Mutating a nanobody against SycN

The starting design is a 122-residue nanobody modelled against SycN, a type III secretion chaperone from Endozoicomonas. It lies along a target strand and reaches across a neighbouring loop to the end of a helix. All structures and binding effects here come from computation, not experiment.

Target sequence: MDWRDEVVSDIGRGMGIEGLSFGVSGVISIEFESERTLYLETQEEGVLIYMVQELSRFDASKSLVHALRKCHYTQSLLLPLQVGLKGEEELVWLIYLNNEQFSRPTVESVIETLIRQSEQLAAA

Starting nanobody: DVQLVESGGGLVQPGGSLRLSCAASGFTVSSISMGWFRQAPGKEREFIGAIHSEDGAIFYAVSEKGRFTISRDNSKNTLYLQMNSLRPEDTAVYYCAANDKDKRTGDITAYWGQGTLVTVSS

Modelled complex:
Amino acid sequence: MDWRDEVVSDIGRGMGIEGLSFGVSGVISIEFESERTLYLETQEEGVLIYMVQELSRFDASKSLVHALRKCHYTQSLLLPLQVGLKGEEELVWLIYLNNEQFSRPTVESVIETLIRQSEQLAAA
Amino acid sequence: DVQLVESGGGLVQPGGSLRLSCAASGFTVSSISMGWFRQAPGKEREFIGAIHSEDGAIFYAVSEKGRFTISRDNSKNTLYLQMNSLRPEDTAVYYCAANDKDKRTGDITAYWGQGTLVTVSS
């Protein structure tokens, strides 16, 4: 099938999940506690990896400013981290991996980064 | 020994809902994950989703997100699959699976139930 399915299958086995794949939709979602959902979404020449974090409407604008300040600090991973609002209550953290970058160690590092950034924002 | 028993399958009309149950016995602490798979006639087994026991993260790979919801009741050692807005394409045998990792060797052993048939037809 798609070689990217082999990458995510390998990641899944490391977590004790057999058969993880993008499927027909080309999308894997991972629901975490604290109203966060991570998505891996295939594109023609890469994969979008993004975390959607629900915030209260009161907190969203303040959280966005804080998140924007953190984006340039995360360049130390040599992967651009993007942040924005979807609607009024959802903050989205996004990293795009092209096909050359899409590997198990890189994907695991990206996922860890998105988890950490979203957790640090909630604590701030 | 680990045993997984699925239930809740049956015949349902398109657009309907079913909740599948998977009663687990013989383990609780050593399991790394529990999940749902399905196999339609003539097709390969398809991953639906799983709960990773350590952190409670729920993974989904179903093409129509939001129609299927996985949950677990730890007090009953039971995994659930809530299926909504069912379509004829969802007709399959649905399997519960659990994965256990030997902490000494790192080997993963998969345990499977016998399956429960879901038929979506008018």

Numbering runs sequentially along each chain, without an antibody scheme. The binder's Ile58 and Tyr60 pair backbone to backbone with the target strand at Glu31 and Ser29, while residues from all three CDRs meet the target around Met15, Gly16 and Ile17. Each mutant is compared with the baseline, the best design so far.

What does Ile58Leu do? In CDR2, Ile58 shares a backbone hydrogen bond with target Glu31.

Result: The mutant comes out ahead in the prediction and becomes the baseline. Leu58 keeps that bond. Binder Phe37 and His52 gain packing against target Gly19 and Ile17, while binder Ala57 loosens from target Phe32. Moving the side chain's branch point may let the interface settle differently.

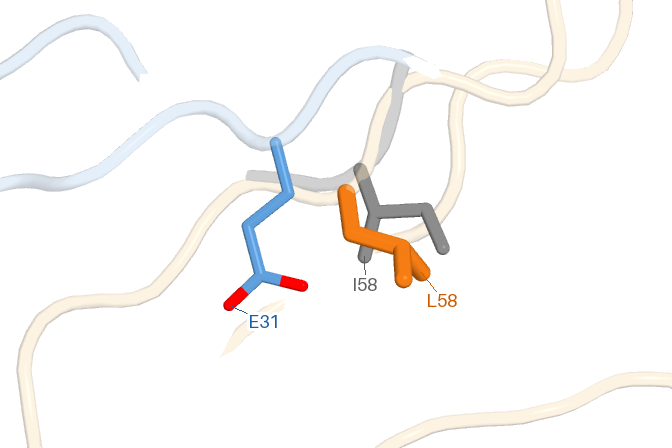
Ile58Leu beside target Glu31, with the old side chain gray, the new one orange and the target blue. Here and below, any dashes link polar atoms that lie close in one sampled model; the description keeps to bonds found in a majority of the models.

How does Ser33Asn + Asp55Ser fare? Ser33 in CDR1 hydrogen-bonds to the target's Gly16 backbone, and Asp55 in CDR2 grazes target Glu33.

Result: The pair comes out ahead, and both mutations are carried forward. Asn33 bonds to the backbone of target Met15 and Gly16 and rests against Gly16 and Ile17, although binder Ile32 leaves Gly16. Ser55 stays peripheral. The amide's longer reach is a plausible reason, but this mutant cannot separate the mutations.

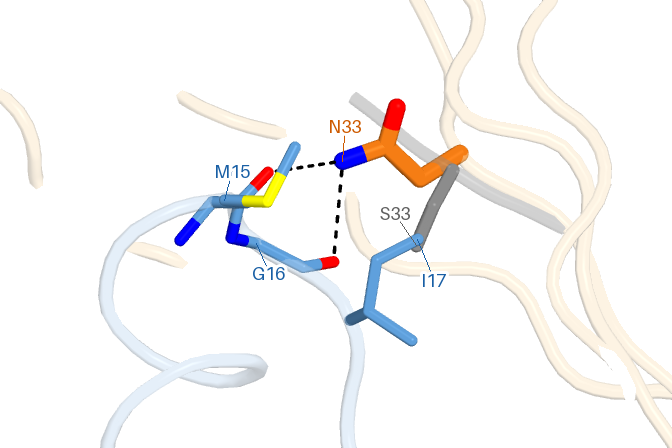
Ser33Asn with target Met15, Gly16 and Ile17.

What about Leu58Tyr? Leu58 holds target Glu31 through its backbone.

Result: The prediction is about level, so Leu58 stays. Tyrosine makes the same backbone bond, and its ring finds no new contact.

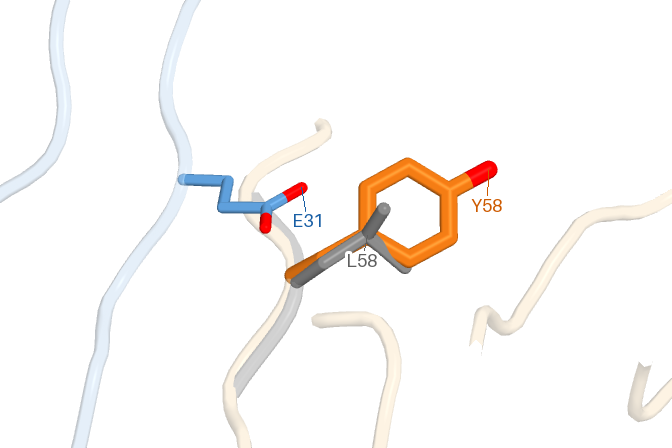
Leu58Tyr beside target Glu31.

What happens with Gly56Arg + Phe59Val, both in CDR2? Gly56 brushes target Glu31, while Phe59 lies against target Met15, Leu20 and Ile30.

Result: This mutant roughly ties with the baseline and is not kept. Arg56 forms a salt bridge with target Glu33, Val59 retains only Ile30, and binder Val62 loses its hold on target Val27. The new charge pair may offset the lost packing.

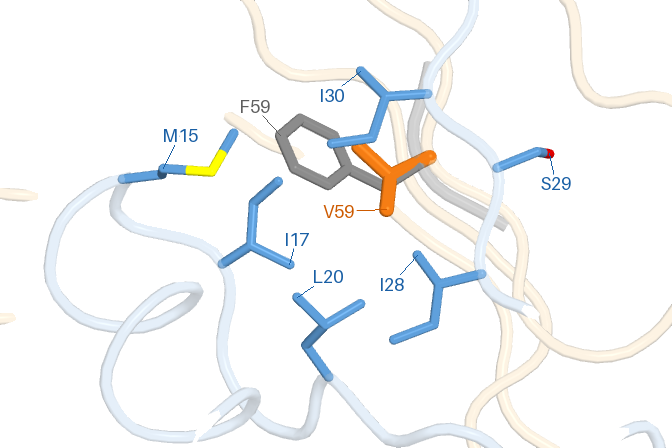
Phe59Val with target Met15, Ile17, Leu20 and Ile30.

How does Asn33Tyr compare? Asn33 bonds to the target backbone at Met15 and Gly16.

Result: It falls far behind in the prediction, with no reliable placement on the target. A bulky ring probably cannot fit where the amide sits.

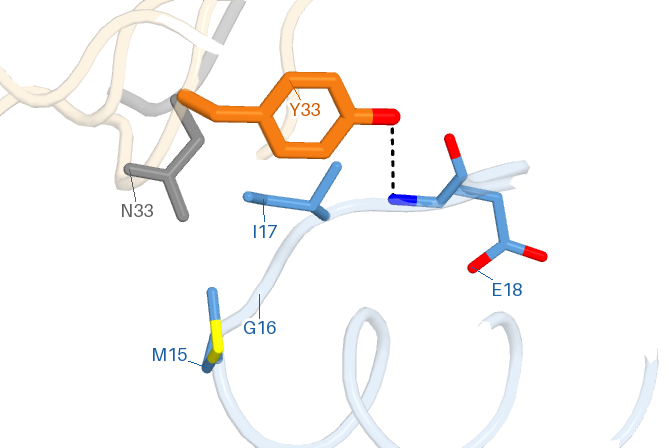
Asn33Tyr with target Met15 through Glu18.

What does His52Phe change? In CDR2, His52 hydrogen-bonds to the target's Met15 backbone and touches Met15 and Ile17.

Result: The mutant comes out far behind, and its position is uncertain. Phenylalanine keeps a ring but lacks histidine's nitrogens, suggesting that the hydrogen bond matters.

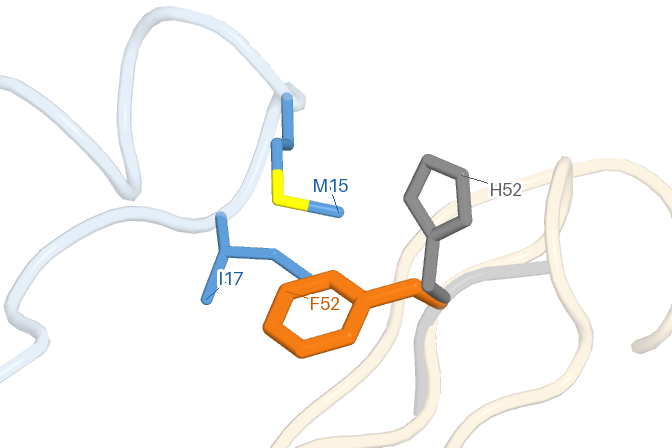
His52Phe overlaid on the earlier pose, with target Met15 and Ile17.

Where does Asn33Trp + Asn99Val land? Both asparagines bond to the target's Gly16 backbone, Asn99 from CDR3, and Asn33 also reaches Met15.

Result: It lands far behind, without a dependable model of the complex. Both amides are gone and position 33 is much bulkier, so either mutation could be responsible.

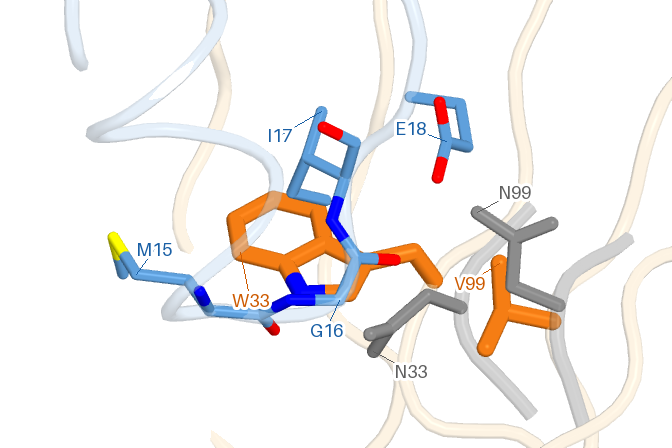
Asn33Trp + Asn99Val overlaid on the earlier pose, with target Met15 through Glu18.

And Ile32Tyr + Asn33Ser? In CDR1, Ile32 now has no consistent target contact, while Asn33 engages target Met15, Gly16 and Ile17.

Result: The prediction is about even, and the baseline stands. Ser33 only skims those residues and Tyr32 finds no lasting partner, while binder Ile108 gains contact with target Glu18. The contacts do not clearly explain why losing the amide's bonds costs so little here.

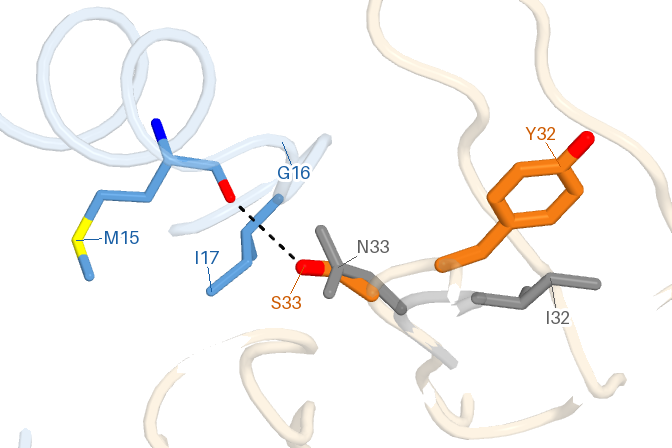
Ile32Tyr + Asn33Ser with target Met15, Gly16 and Ile17.

What follows from Phe59Asn? Phe59 sits among target Met15, Leu20 and Ile30.

Result: The mutant trails far behind, with no trustworthy pose. A small polar amide is probably a poor match for this hydrophobic patch.

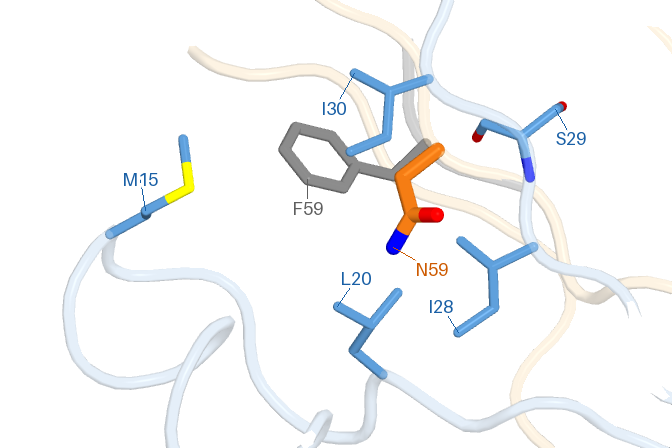
Phe59Asn overlaid on the earlier pose, with target Met15, Leu20 and Ile30.

How does Lys101Tyr do? Lys101, in CDR3, makes no persistent contact with the target.

Result: It comes out ahead in the prediction and joins the baseline. Tyr101 hydrogen-bonds to the target's Gly14 backbone and lies against Met15 and Gly16. This grip on the helix end appears to outweigh some packing lost by binder Asn33 and Val62.

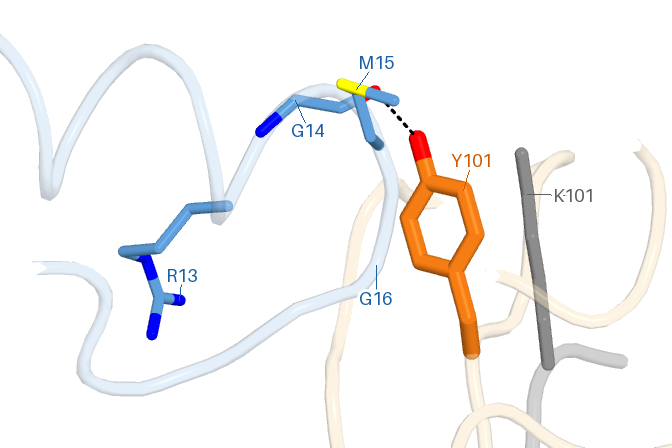
Lys101Tyr with target Arg13 through Gly16.

What about Asn33Phe + Phe59Trp? Asn33 bonds to target Met15 and Gly16, and Phe59 covers target Met15, Ile17, Leu20 and Ile30.

Result: The prediction puts this pair far behind and cannot place it with confidence. Crowding is plausible, but since a ring at 33 was costly by itself, tryptophan's share is unknown.

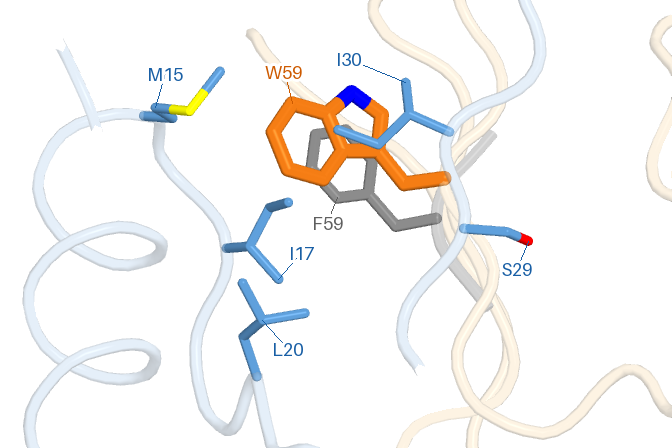
Phe59Trp with target Met15, Ile17, Leu20 and Ile30.

What is the effect of Ala57Gly? This CDR2 alanine lightly touches target Ile30, Glu31 and Phe32.

Result: The mutant comes out behind. Gly57 grazes only Glu31. Removing the methyl group may sacrifice a little packing and loosen the backbone beside the strand pairing.

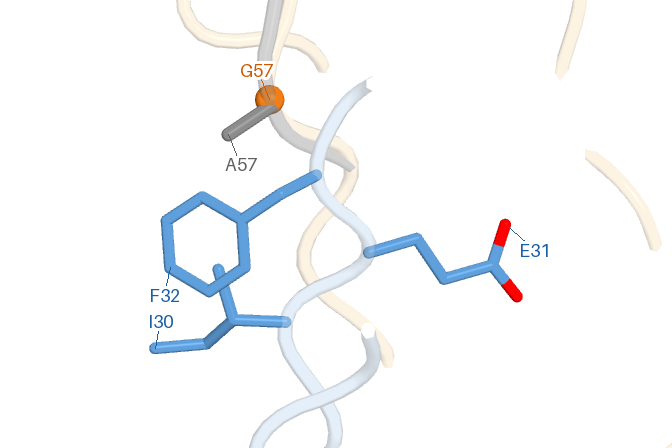
Ala57Gly with target Ile30, Glu31 and Phe32.

How does Asn33Ser fare alone? Asn33 still bonds to the target backbone at Met15 and Gly16 and leans on Ile17.

Result: It comes out far behind. Ser33 keeps the bond to Met15 but merely touches Gly16, and binder Tyr101 loses its Gly14 bond and Met15 packing. Serine was tolerated alongside Tyr32 and Lys101, so its cost seems to depend on context, perhaps because Asn33 helps seat Tyr101.

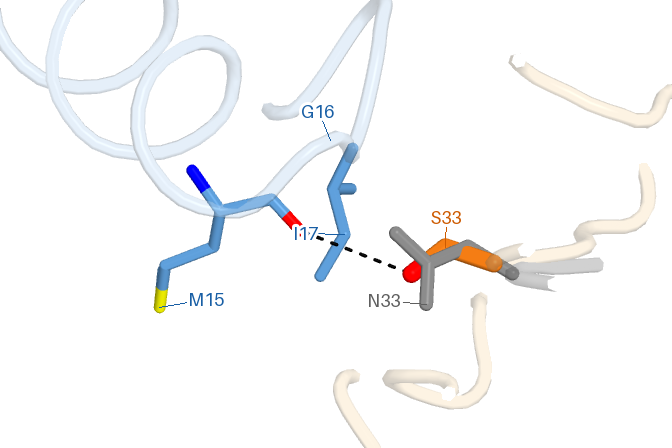
Asn33Ser with target Met15, Gly16 and Ile17.

What does Tyr101Ile do? Tyr101 bonds to target Gly14 and rests on Met15 and Gly16.

Result: This mutant drops far behind in the prediction. Ile101 touches only Gly16, and binder Phe59 and Ile108 also lose some packing. Isoleucine probably lacks the reach, as well as the hydroxyl, to engage the helix end.

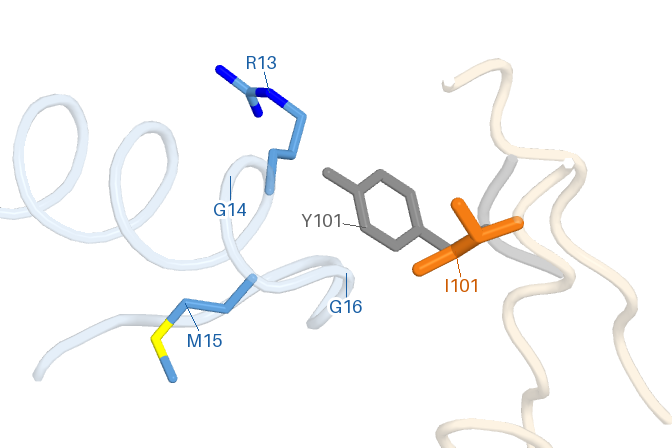
Tyr101Ile with target Arg13 through Gly16.

Where does Phe59Glu rank? Phe59 contacts target Met15, Ile17, Leu20 and Ile30.

Result: It ranks far behind, and no convincing bound arrangement emerges. Burying a negative charge among hydrophobic side chains is likely to be expensive.

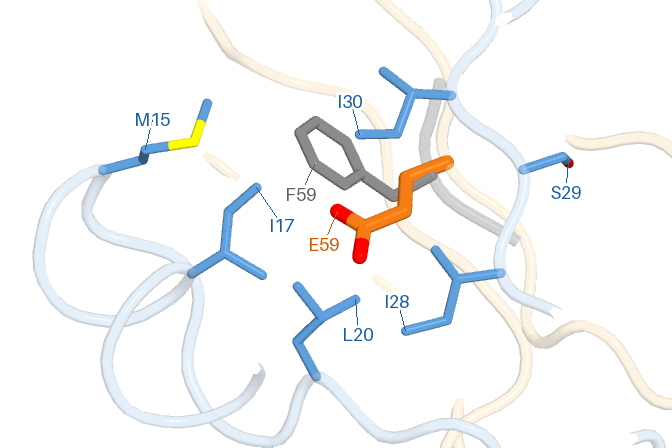
Phe59Glu with target Met15, Ile17, Leu20 and Ile30.

And Phe59Leu, which replaces the same ring on the same target patch?

Result: It comes out about level, so Phe59 stays. Leu59 reaches the same target residues, and binder Ala50 gains contact with target Ile17. The patch seems to need hydrophobic bulk, which need not be aromatic.

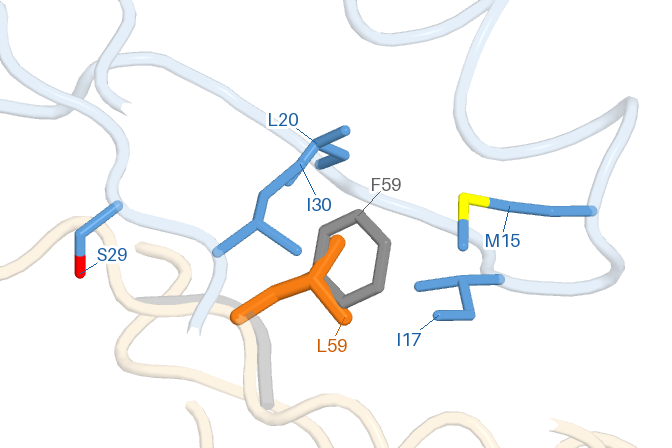
Phe59Leu with target Met15, Ile17, Leu20 and Ile30.

The best design overall carries Ser33Asn + Asp55Ser + Ile58Leu + Lys101Tyr. It comes out far ahead of the start in the prediction, with a confidently modelled interface.

Final nanobody: DVQLVESGGGLVQPGGSLRLSCAASGFTVSSINMGWFRQAPGKEREFIGAIHSESGALFYAVSEKGRFTISRDNSKNTLYLQMNSLRPEDTAVYYCAANDYDKRTGDITAYWGQGTLVTVSS

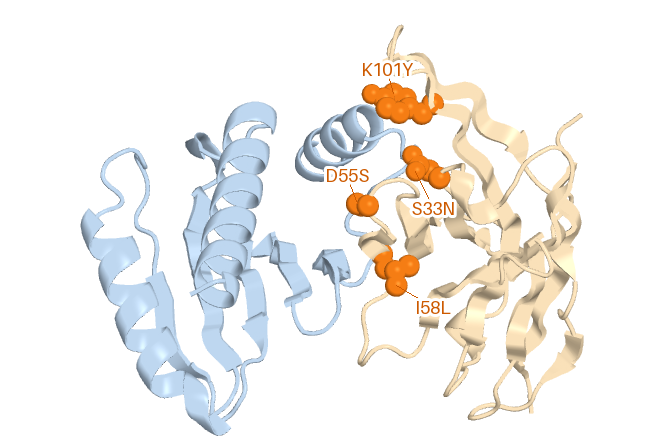
The final complex, with the target pale blue, the binder pale orange and the side chains that differ from the start as orange spheres.

The predictions favor a binder that offers hydrogen bonds to SycN's backbone from Gly14 to Gly16, where the helix gives way to a loop. On the binder, that means a compact amide at 33, histidine's polar ring at 52 and tyrosine's long reach at 101. They also favor phenylalanine or leucine at 59 to cover target Met15, Ile17, Leu20 and Ile30, with framework Phe37 and Phe47 resting on the loop nearby. Binder positions 58 and 60 pair with the target strand through their backbones, and leucine or tyrosine serves about equally at 58.

The predictions argue against large rings at 33, serine there alongside Tyr101, purely hydrophobic replacements at 52 or 101, polar or charged side chains at 59, and glycine at 57.